An arginine on a helix of the putative septation protein SpoVG, from the Terrabacteria group, stood out in a site otherwise built largely of strands and loops. A 92-residue minibinder and a series of its mutants were compared against this surface. Every structure and outcome here was computed, and none was tested by experiment.

Target sequence: MEVTDVRVRLVESDSRLRAIVTITFDNSFVVHDIRVIEGENGIFVAMPSKKMPNGGFRDVAHPIHSDMRKVMEDAVIAAYQKTLEEA

Starting binder: MTLNQLIDFLTIGKSFSAVYEYLAENLKGKSPEGKKEFIKDLARKFFRYVDKNYSKKEAREFKDPFRQAVYASLLIRGVSKKAARKLVKELN

Structure prediction before any mutation:
Amino acid sequence: MEVTDVRVRLVESDSRLRAIVTITFDNSFVVHDIRVIEGENGIFVAMPSKKMPNGGFRDVAHPIHSDMRKVMEDAVIAAYQKTLEEA
Amino acid sequence: MTLNQLIDFLTIGKSFSAVYEYLAENLKGKSPEGKKEFIKDLARKFFRYVDKNYSKKEAREFKDPFRQAVYASLLIRGVSKKAARKLVKELN
């Protein structure tokens, strides 16, 4: 399963949210609302999540293997950095 | 994934699926008892962190989804519902 497109929308706010990202896999499957976040320990990529009625949070899409997470994160961070350079 | 990175995912990111990956990586090769001890230790560290850095209400909002993520991770790993509920109930 390969990342075939990454679209980055920069977020202008005082929050830690830096970008909202859409990934397409194999030209066939799209995942919206991936977030680039400034953490205490560097920039990281969070999967889309939904707030549950009971106050919890649930990722609606996520990798289940670390190799896949690394592929997603590397693609997102590269696209994010490129977008920043062009802004 | 370090513990500090996991904490960023759970608190700032509100992305609790990071627990699945953290456990998959760190439970590898441990005995059943070693797995329980690792999970209890992880919970204690995370709960201490959120109790220290957040209000009581906010800390609860991190602890509950953490418990749910641990429960789901145990089920994915083939632990029975009964055993998973028991372990999750012991997290403090």
């Amino acid at each position: 399963m390969e990342v075939t497109d990454v679209r980055v929308r920069l977020v202008e706010s005082d929050s830690r949210l830096r970008a909202i990202v859409t990934i397409t896999f194999d030209n066939s499957f799209v995942v919206h609302d991936i977030r680039v976040i400034e953490g205490e320990n560097g920039i990281f990529v969070a999967m889309p999540s939904k707030k549950m009625p009971n106050g919890g949070f649930r990722d609606v899409a996520h990798p289940i293997h670390s190799d896949m997470r690394k592929v997603m994160e590397d693609a997102v961070i590269a696209a994010y950095q490129k977008t920043l350079e062009e802004a | 994934m370090t513990l500090n990175q996991l904490i960023d995912f759970l608190t700032i990111g509100k992305s609790f699926s990071a627990v699945y990956e953290y456990l998959a990586e760190n439970l590898k090769g441990k005995s059943p008892e070693g797995k329980k001890e690792f999970i209890k230790d992880l919970a204690r560290k995370f709960f201490r962190y959120v109790d220290k850095n957040y209000s009581k209400k906010e800390a609860r909002e991190f602890k509950d989804p953490f418990r749910q993520a641990v429960y789901a991770s145990l089920l994915i790993r083939g632990v029975s519902k009964k055993a998973a509920r028991k372990l999750v109930k012991e997290l403090n």

That arginine, the target's Arg69, met Ser17 and Glu21 of binder helix 2. Helix 1 lay against target Phe44, the loop after it reached target Ala46 and Asp59, and helix 4 touched target Gly56. Each mutant was made from the best binder so far, the incumbent, and judged against it.

The mutation p.Glu21Thr replaced a helix 2 glutamate that rested against target Ser66 and formed a salt bridge with Arg69. The mutant was a far better predicted binder and became the incumbent. Thr21 kept both neighbours and hydrogen-bonded to Arg69, suggesting that a short, less flexible polar side chain suited this spot better than a long charged one.

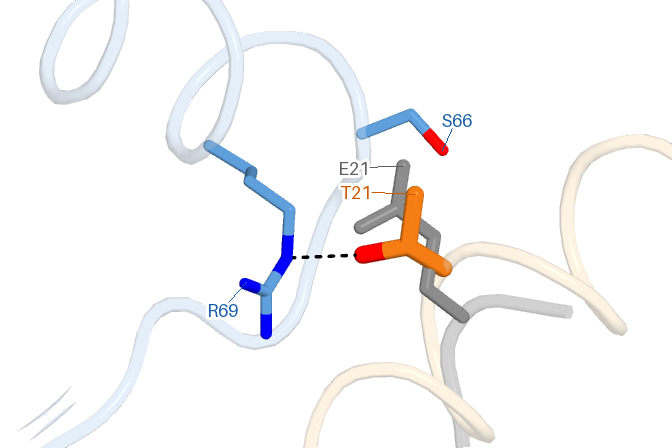
The p.Glu21Thr site, with the old side chain gray, the new one orange, and target Ser66 and Arg69 blue. Here and below, any dashes link polar atoms that lie close in one sampled model; some don't hold up in repeat predictions, and the text doesn't count them.

In p.Phe9Tyr + p.Pro65Ser, the helix 1 phenylalanine had leaned on target Phe44, and the helix 4 proline on target Gly56. The pair was predicted to boost binding greatly and was kept. Tyr9 held on to Phe44 and hydrogen-bonded to target Glu73, while Ser65 bonded to the backbone of target Phe57, a residue that binder Phe62 now touched too. Either new hydroxyl could have accounted for the gain.

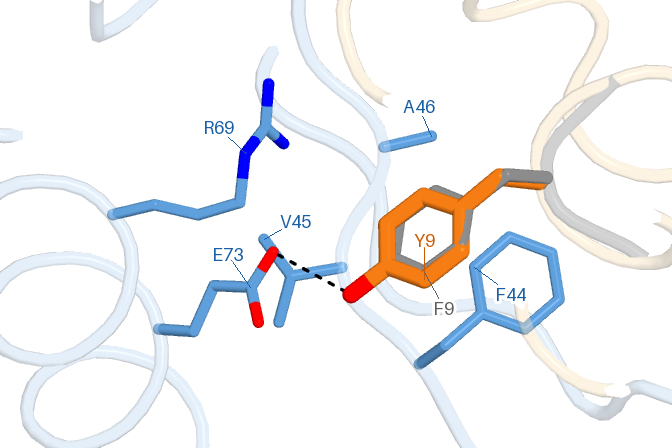
The p.Phe9Tyr site beside target Phe44, Arg69 and Glu73.

Next, p.Tyr9Leu + p.Thr21Tyr altered the residues hydrogen-bonded to target Glu73 and Arg69. It underperformed badly in silico. Leu9 still met target Phe44, and Tyr21 lay against target Pro63 and Arg69, but both bonds were gone, and binder Ser17 also let go of Arg69. Packing apparently could not replace this polar network.

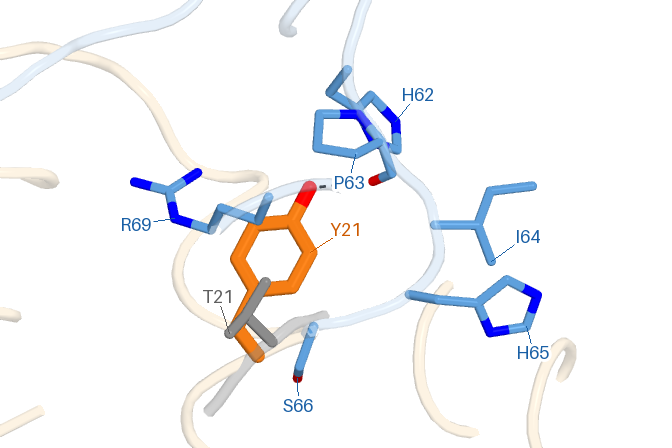
The p.Thr21Tyr mutation near target Pro63, Ser66 and Arg69.

With p.Ile12Asn + p.Ser65Leu, the changes fell on a helix 1 isoleucine nestled among target Arg16, Gly39 and Phe44, and on the serine bonded to target Phe57. The calculation strongly disfavored the mutant. It could not be placed reliably on the target, so no contacts explained the result, though lost hydrophobic packing and a lost hydroxyl were both plausible causes.

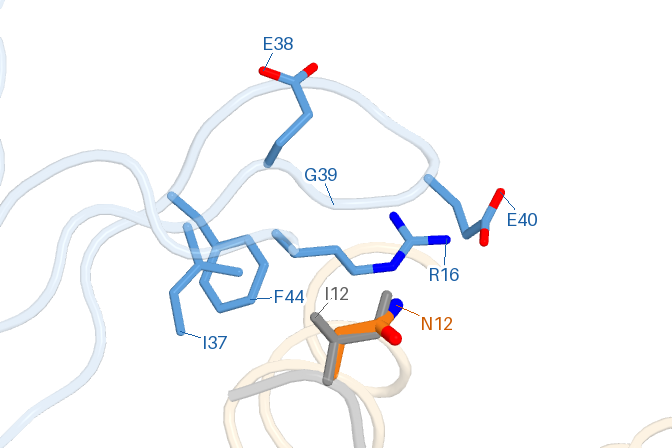
The p.Ile12Asn site among target Arg16, Gly39 and Phe44.

The mutant p.Ile12Gln + p.Ser15Tyr changed the same isoleucine and a loop serine that touched target Ala46 and hydrogen-bonded to Asp59 and the Met47 backbone. It was a far poorer predicted binder. Its position on the target was also uncertain, leaving polarity at binder position 12 and bulk at 15 as untested explanations.

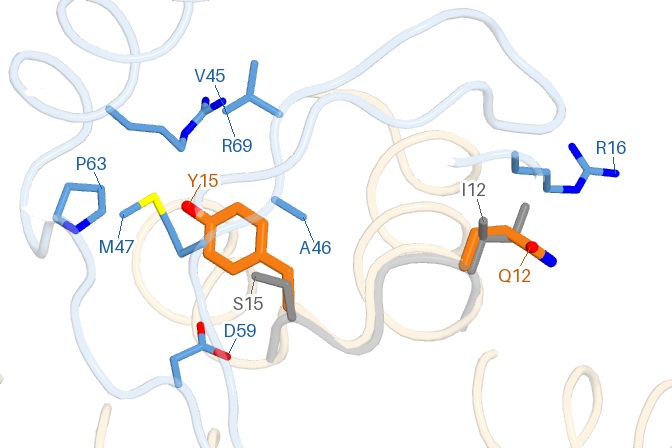
The p.Ile12Gln + p.Ser15Tyr sites with target Arg16, Ala46, Met47 and Asp59.

In helix 2, p.Tyr20Ser removed a ring that lay against target His62. Predicted binding was about the same, and the incumbent stayed. Ser20 only grazed target Ile64, while the backbone of binder Phe16 gained a hydrogen bond to target Asp59. The ring seemed dispensable.

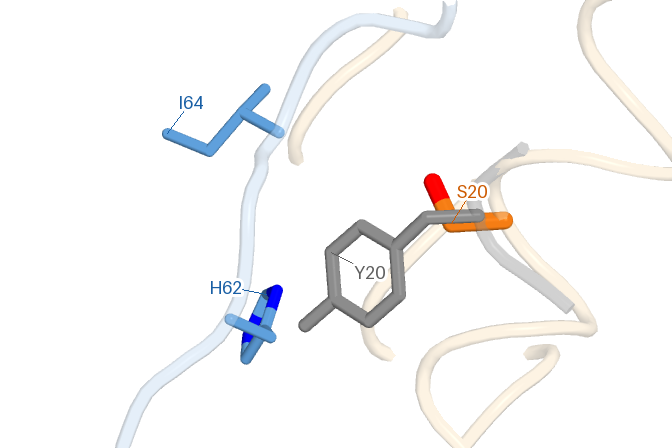
The p.Tyr20Ser mutation beside target His62 and Ile64.

The pair p.Asp8Ser + p.Tyr20Phe altered that tyrosine and a helix 1 aspartate that touched target Gly39 and Phe44 and hydrogen-bonded to the target loop at Glu40 and Asn41. It was predicted to diminish binding. Phe20 still met His62, but Ser8 retained only Phe44, and binder Ile12 slipped off Gly39. Since position 20 had tolerated a larger change, losing the aspartate's hold on the loop was the likelier cause.

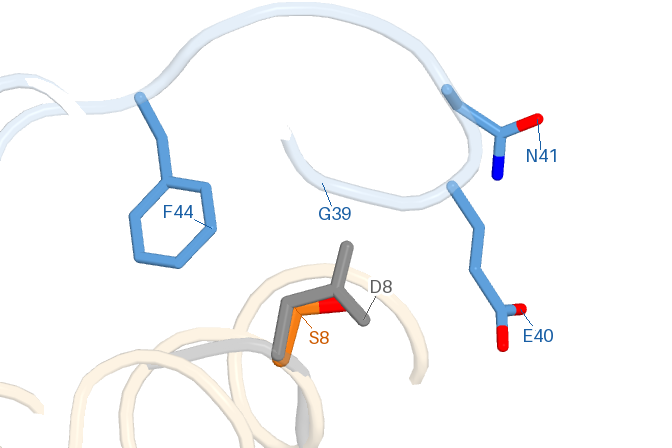
The p.Asp8Ser site facing target Gly39, Glu40, Asn41 and Phe44.

In p.Ser15His + p.Phe16Gly, the serine bonded to target Met47 and Asp59 changed along with its helix 2 neighbour, which rested on target Phe57. The mutant fell far short in silico. His15 bonded to target Asp59 and Arg69 but not the Met47 backbone, Gly16 merely brushed Asp59, and binder Gly13 lost its backbone bond to target Arg35. A crowded loop, a missing ring or glycine's flexibility could each have contributed.

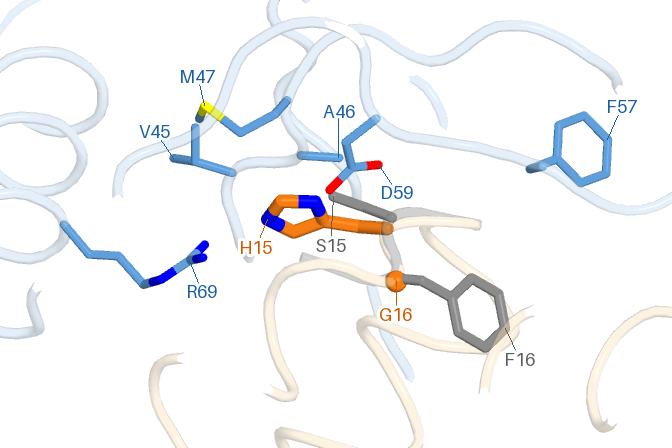
The p.Ser15His + p.Phe16Gly sites with target Met47, Phe57, Asp59 and Arg69.

The mutations p.Ala24Asp + p.Ala72Glu replaced a helix 2 alanine that scarcely reached target Ser66 and a helix 4 alanine with no consistent partner. The calculation favored this mutant, which became the incumbent. Asp24 settled against target His65 and hydrogen-bonded to the side chain and backbone of Ser66. Glu72 formed a salt bridge with target Arg58, and binder Tyr20 reached target Ile64. Both carboxylates found polar partners, though their contributions could not be separated.

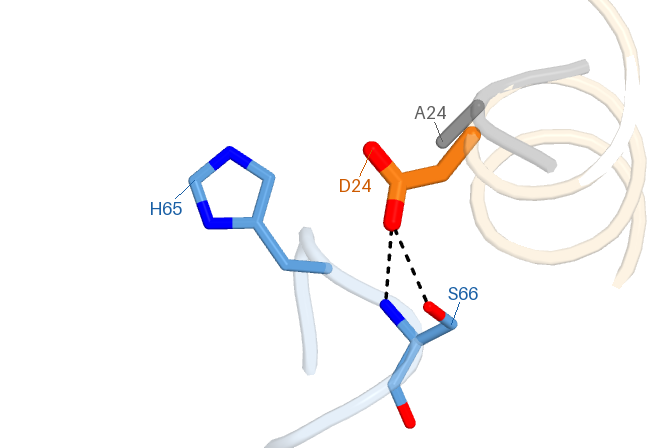
The p.Ala24Asp mutation next to target His65 and Ser66.

Then p.Ser15Val + p.Glu72Gln took away the hydroxyl bonded to target Met47 and Asp59 and the charge paired with target Arg58. It was predicted to diminish binding sharply. Val15 kept only target Ala46, Gln72 found no lasting contact, and the backbones of binder Gly13 and Lys14 lost their bonds to target Arg35 and Ser49. The serine probably helped position that stretch, although the lost salt bridge may also have mattered.

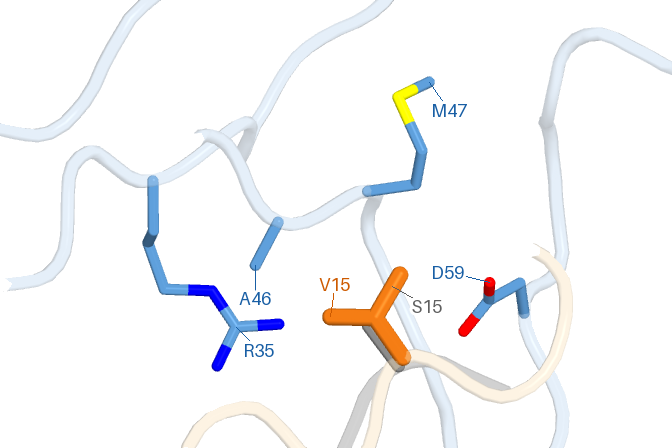
The p.Ser15Val site among target Arg35, Ala46, Met47 and Asp59.

In p.Ala18Gly + p.Ser65Thr, the helix 2 alanine had skimmed target Arg69, and the serine had bonded to the backbone of target Phe57. This was a poorer predicted binder. Thr65 kept that bond and added packing, Gly18 still skimmed Arg69, and binder Ile12 and Phe16 gained contacts. However, binder Ser17 lost its backbone bond to Arg69, and binder Glu61 its salt bridge to target Lys51. Glycine and threonine, both weak helix formers, may have unsettled their helices.

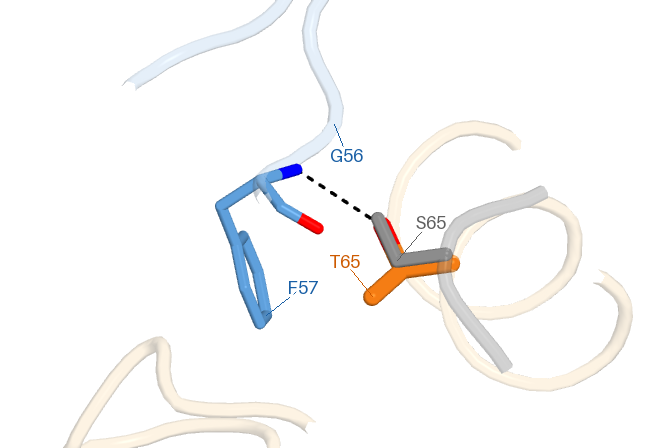
The p.Ser65Thr mutation beside target Gly56 and Phe57.

The single mutation p.Tyr20Met put a flexible chain in place of the ring lying against target His62 and Ile64. It performed on a par with the incumbent in silico and was not kept. Met20 touched the same residues, so aromaticity appeared unnecessary.

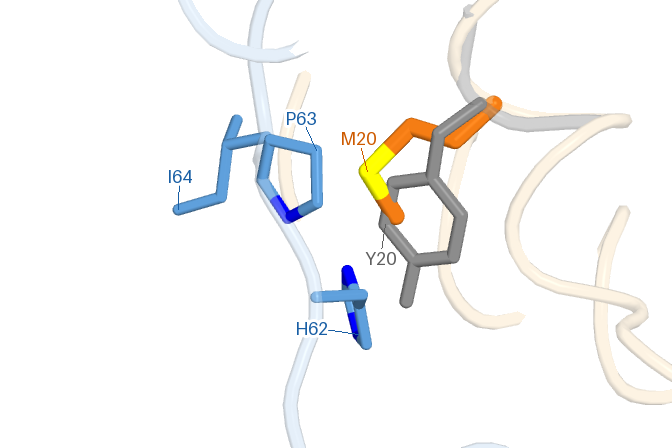
The p.Tyr20Met site with target His62, Pro63 and Ile64.

With p.Ser17His + p.Tyr20Gln, that tyrosine changed alongside a serine that touched target His62 and bonded to Asp59 and Arg69 through both side chain and backbone. The calculation heavily disfavored the pair. His17 kept its bonds to Asp59 and spread onto target Met47 and Pro63 but lost Arg69, while Gln20 made only glancing contact. Given the tolerance seen at position 20, the broken link between Asp59 and Arg69 was the likelier culprit.

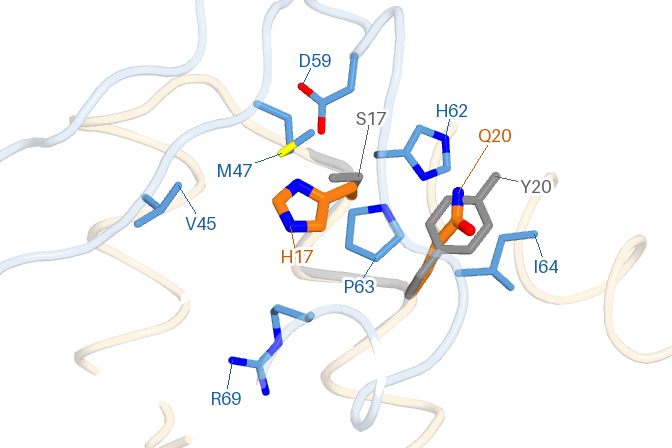
The p.Ser17His + p.Tyr20Gln sites near target Asp59, His62, Ile64 and Arg69.

The mutant p.Ile12Tyr + p.Asp24Glu enlarged the isoleucine among target Arg16, Gly39 and Phe44 and lengthened the aspartate at target His65 and Ser66. Predicted binding hardly moved, and the incumbent remained. Tyr12 kept Arg16 and Phe44 and hydrogen-bonded to target Glu40, while Glu24 bonded to His65 and Ser66. Packing lost at binder Asp8, Glu25 and Ile76 may have offset the new bonds.

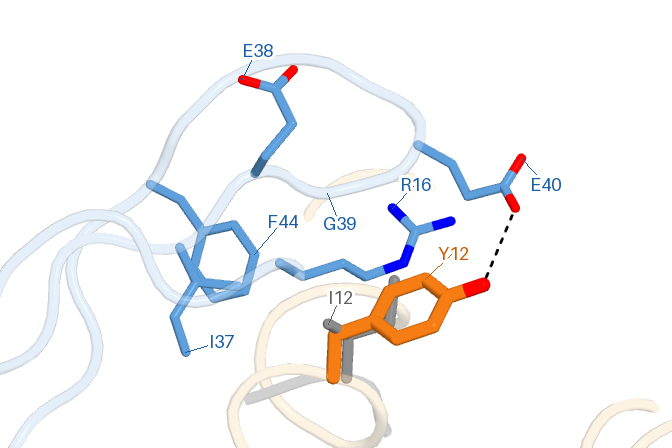
The p.Ile12Tyr mutation among target Arg16, Glu40 and Phe44.

In p.Ile12Val + p.Glu25Leu, the same isoleucine was trimmed, and a helix 2 glutamate touching target Ser66 became hydrophobic. The calculation showed no real preference, and neither mutation was retained. Val12 met only target Phe44, and Leu25 still met Ser66, hinting that Phe44 was the contact that mattered at position 12.

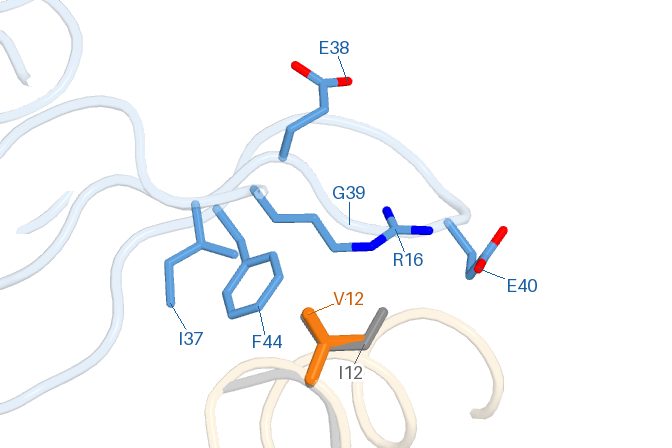
The p.Ile12Val site facing target Arg16, Gly39 and Phe44.

The pair p.Ile12Met + p.Tyr20Asp again changed the isoleucine on target Phe44, together with the tyrosine on target His62 and Ile64. It was a much poorer predicted binder. Met12 preserved the isoleucine's contacts, whereas Asp20 hardly reached target Pro63 and Ile64. Serine had lost similar packing harmlessly, so a charge beside these nonpolar residues may have been the problem, though methionine was never tested alone.

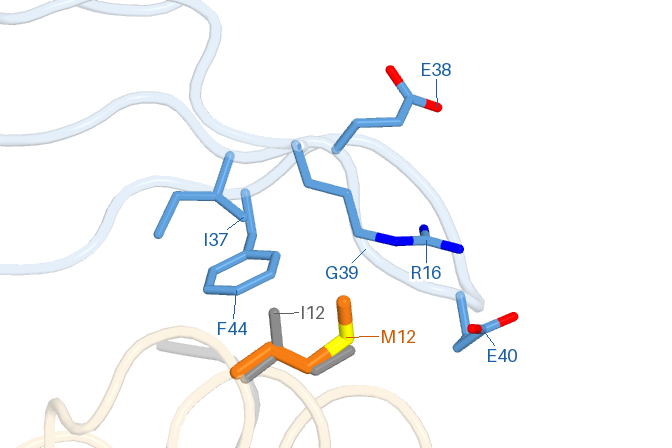
The p.Ile12Met mutation near target Arg16, Gly39 and Phe44.

With p.Tyr20Trp + p.Ser73Ala, the ring on target His62 and Ile64 grew, and a helix 4 serine without a regular partner lost its hydroxyl. The mutant roughly matched the incumbent in silico and was set aside. Trp20 kept both neighbours, Ala73 stayed unengaged, and binder Ile76 lost touch with Ile64. Extra bulk seemed to add nothing.

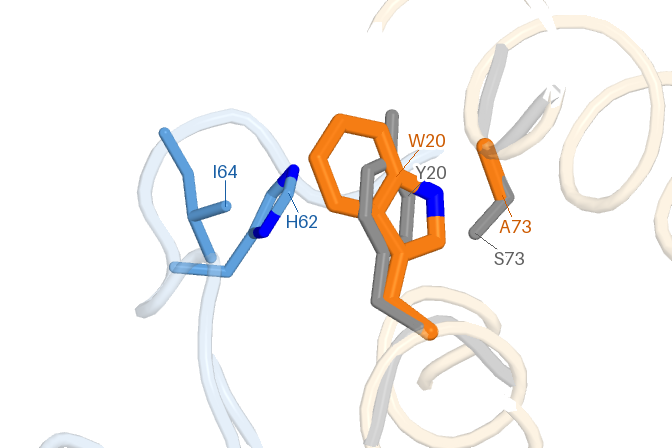
The p.Tyr20Trp + p.Ser73Ala sites with target His62 and Ile64.

In helix 4, p.Glu61Ile replaced a glutamate that formed a salt bridge with target Lys51 and touched Gly55. Predicted binding was essentially unchanged, and the incumbent stood. Ile61 lay against target Gly55 and Phe57, while binder Phe62 left Phe57, so new packing may have balanced the losses.

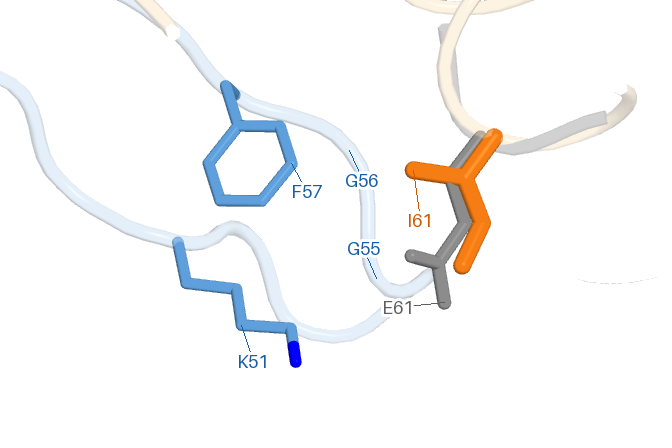
The p.Glu61Ile site beside target Lys51, Gly55 and Phe57.

The best design overall carried p.Phe9Tyr + p.Glu21Thr + p.Ala24Asp + p.Pro65Ser + p.Ala72Glu. It was a far better predicted binder than the start, with a confidently modelled interface.

Final binder: MTLNQLIDYLTIGKSFSAVYTYLDENLKGKSPEGKKEFIKDLARKFFRYVDKNYSKKEAREFKDSFRQAVYESLLIRGVSKKAARKLVKELN

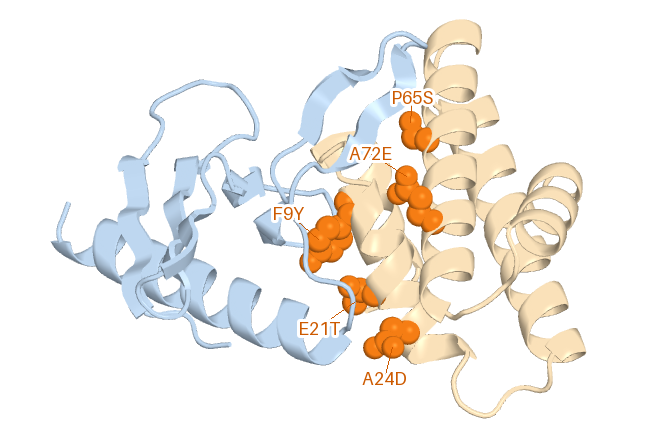
The final complex, with the target pale blue, the binder pale orange, and side chains that differ from the start as orange spheres.

Taken together, the predictions favored small hydroxyl side chains at the binder's centre: Ser15 against target Met47 and Asp59, Ser17 between target Asp59 and Arg69, and Thr21 on Arg69. In helix 1 they favored Asp8 at the target's Glu40–Asn41 loop, Tyr9 spanning target Phe44 and Glu73, and a hydrophobic or aromatic residue at 12 against Phe44. Binder Phe16 and Ser65 engaged target Phe57, while carboxylates at binder positions 24 and 72 met target Ser66 and Arg58. Binder positions 25, 61 and 73 tolerated the changes tried, and 20 accepted serine, methionine or tryptophan.

The calculation disfavored mutants with larger side chains at binder positions 15 or 17, amides at 12, glycine at 16 or 18, or aspartate at 20, as well as those that gave up hydrogen bonds at 8, 9, 21 or 65. Because most mutations came in pairs, these preferences remained inferences, and only threonine at 21 was shown to boost predicted binding on its own.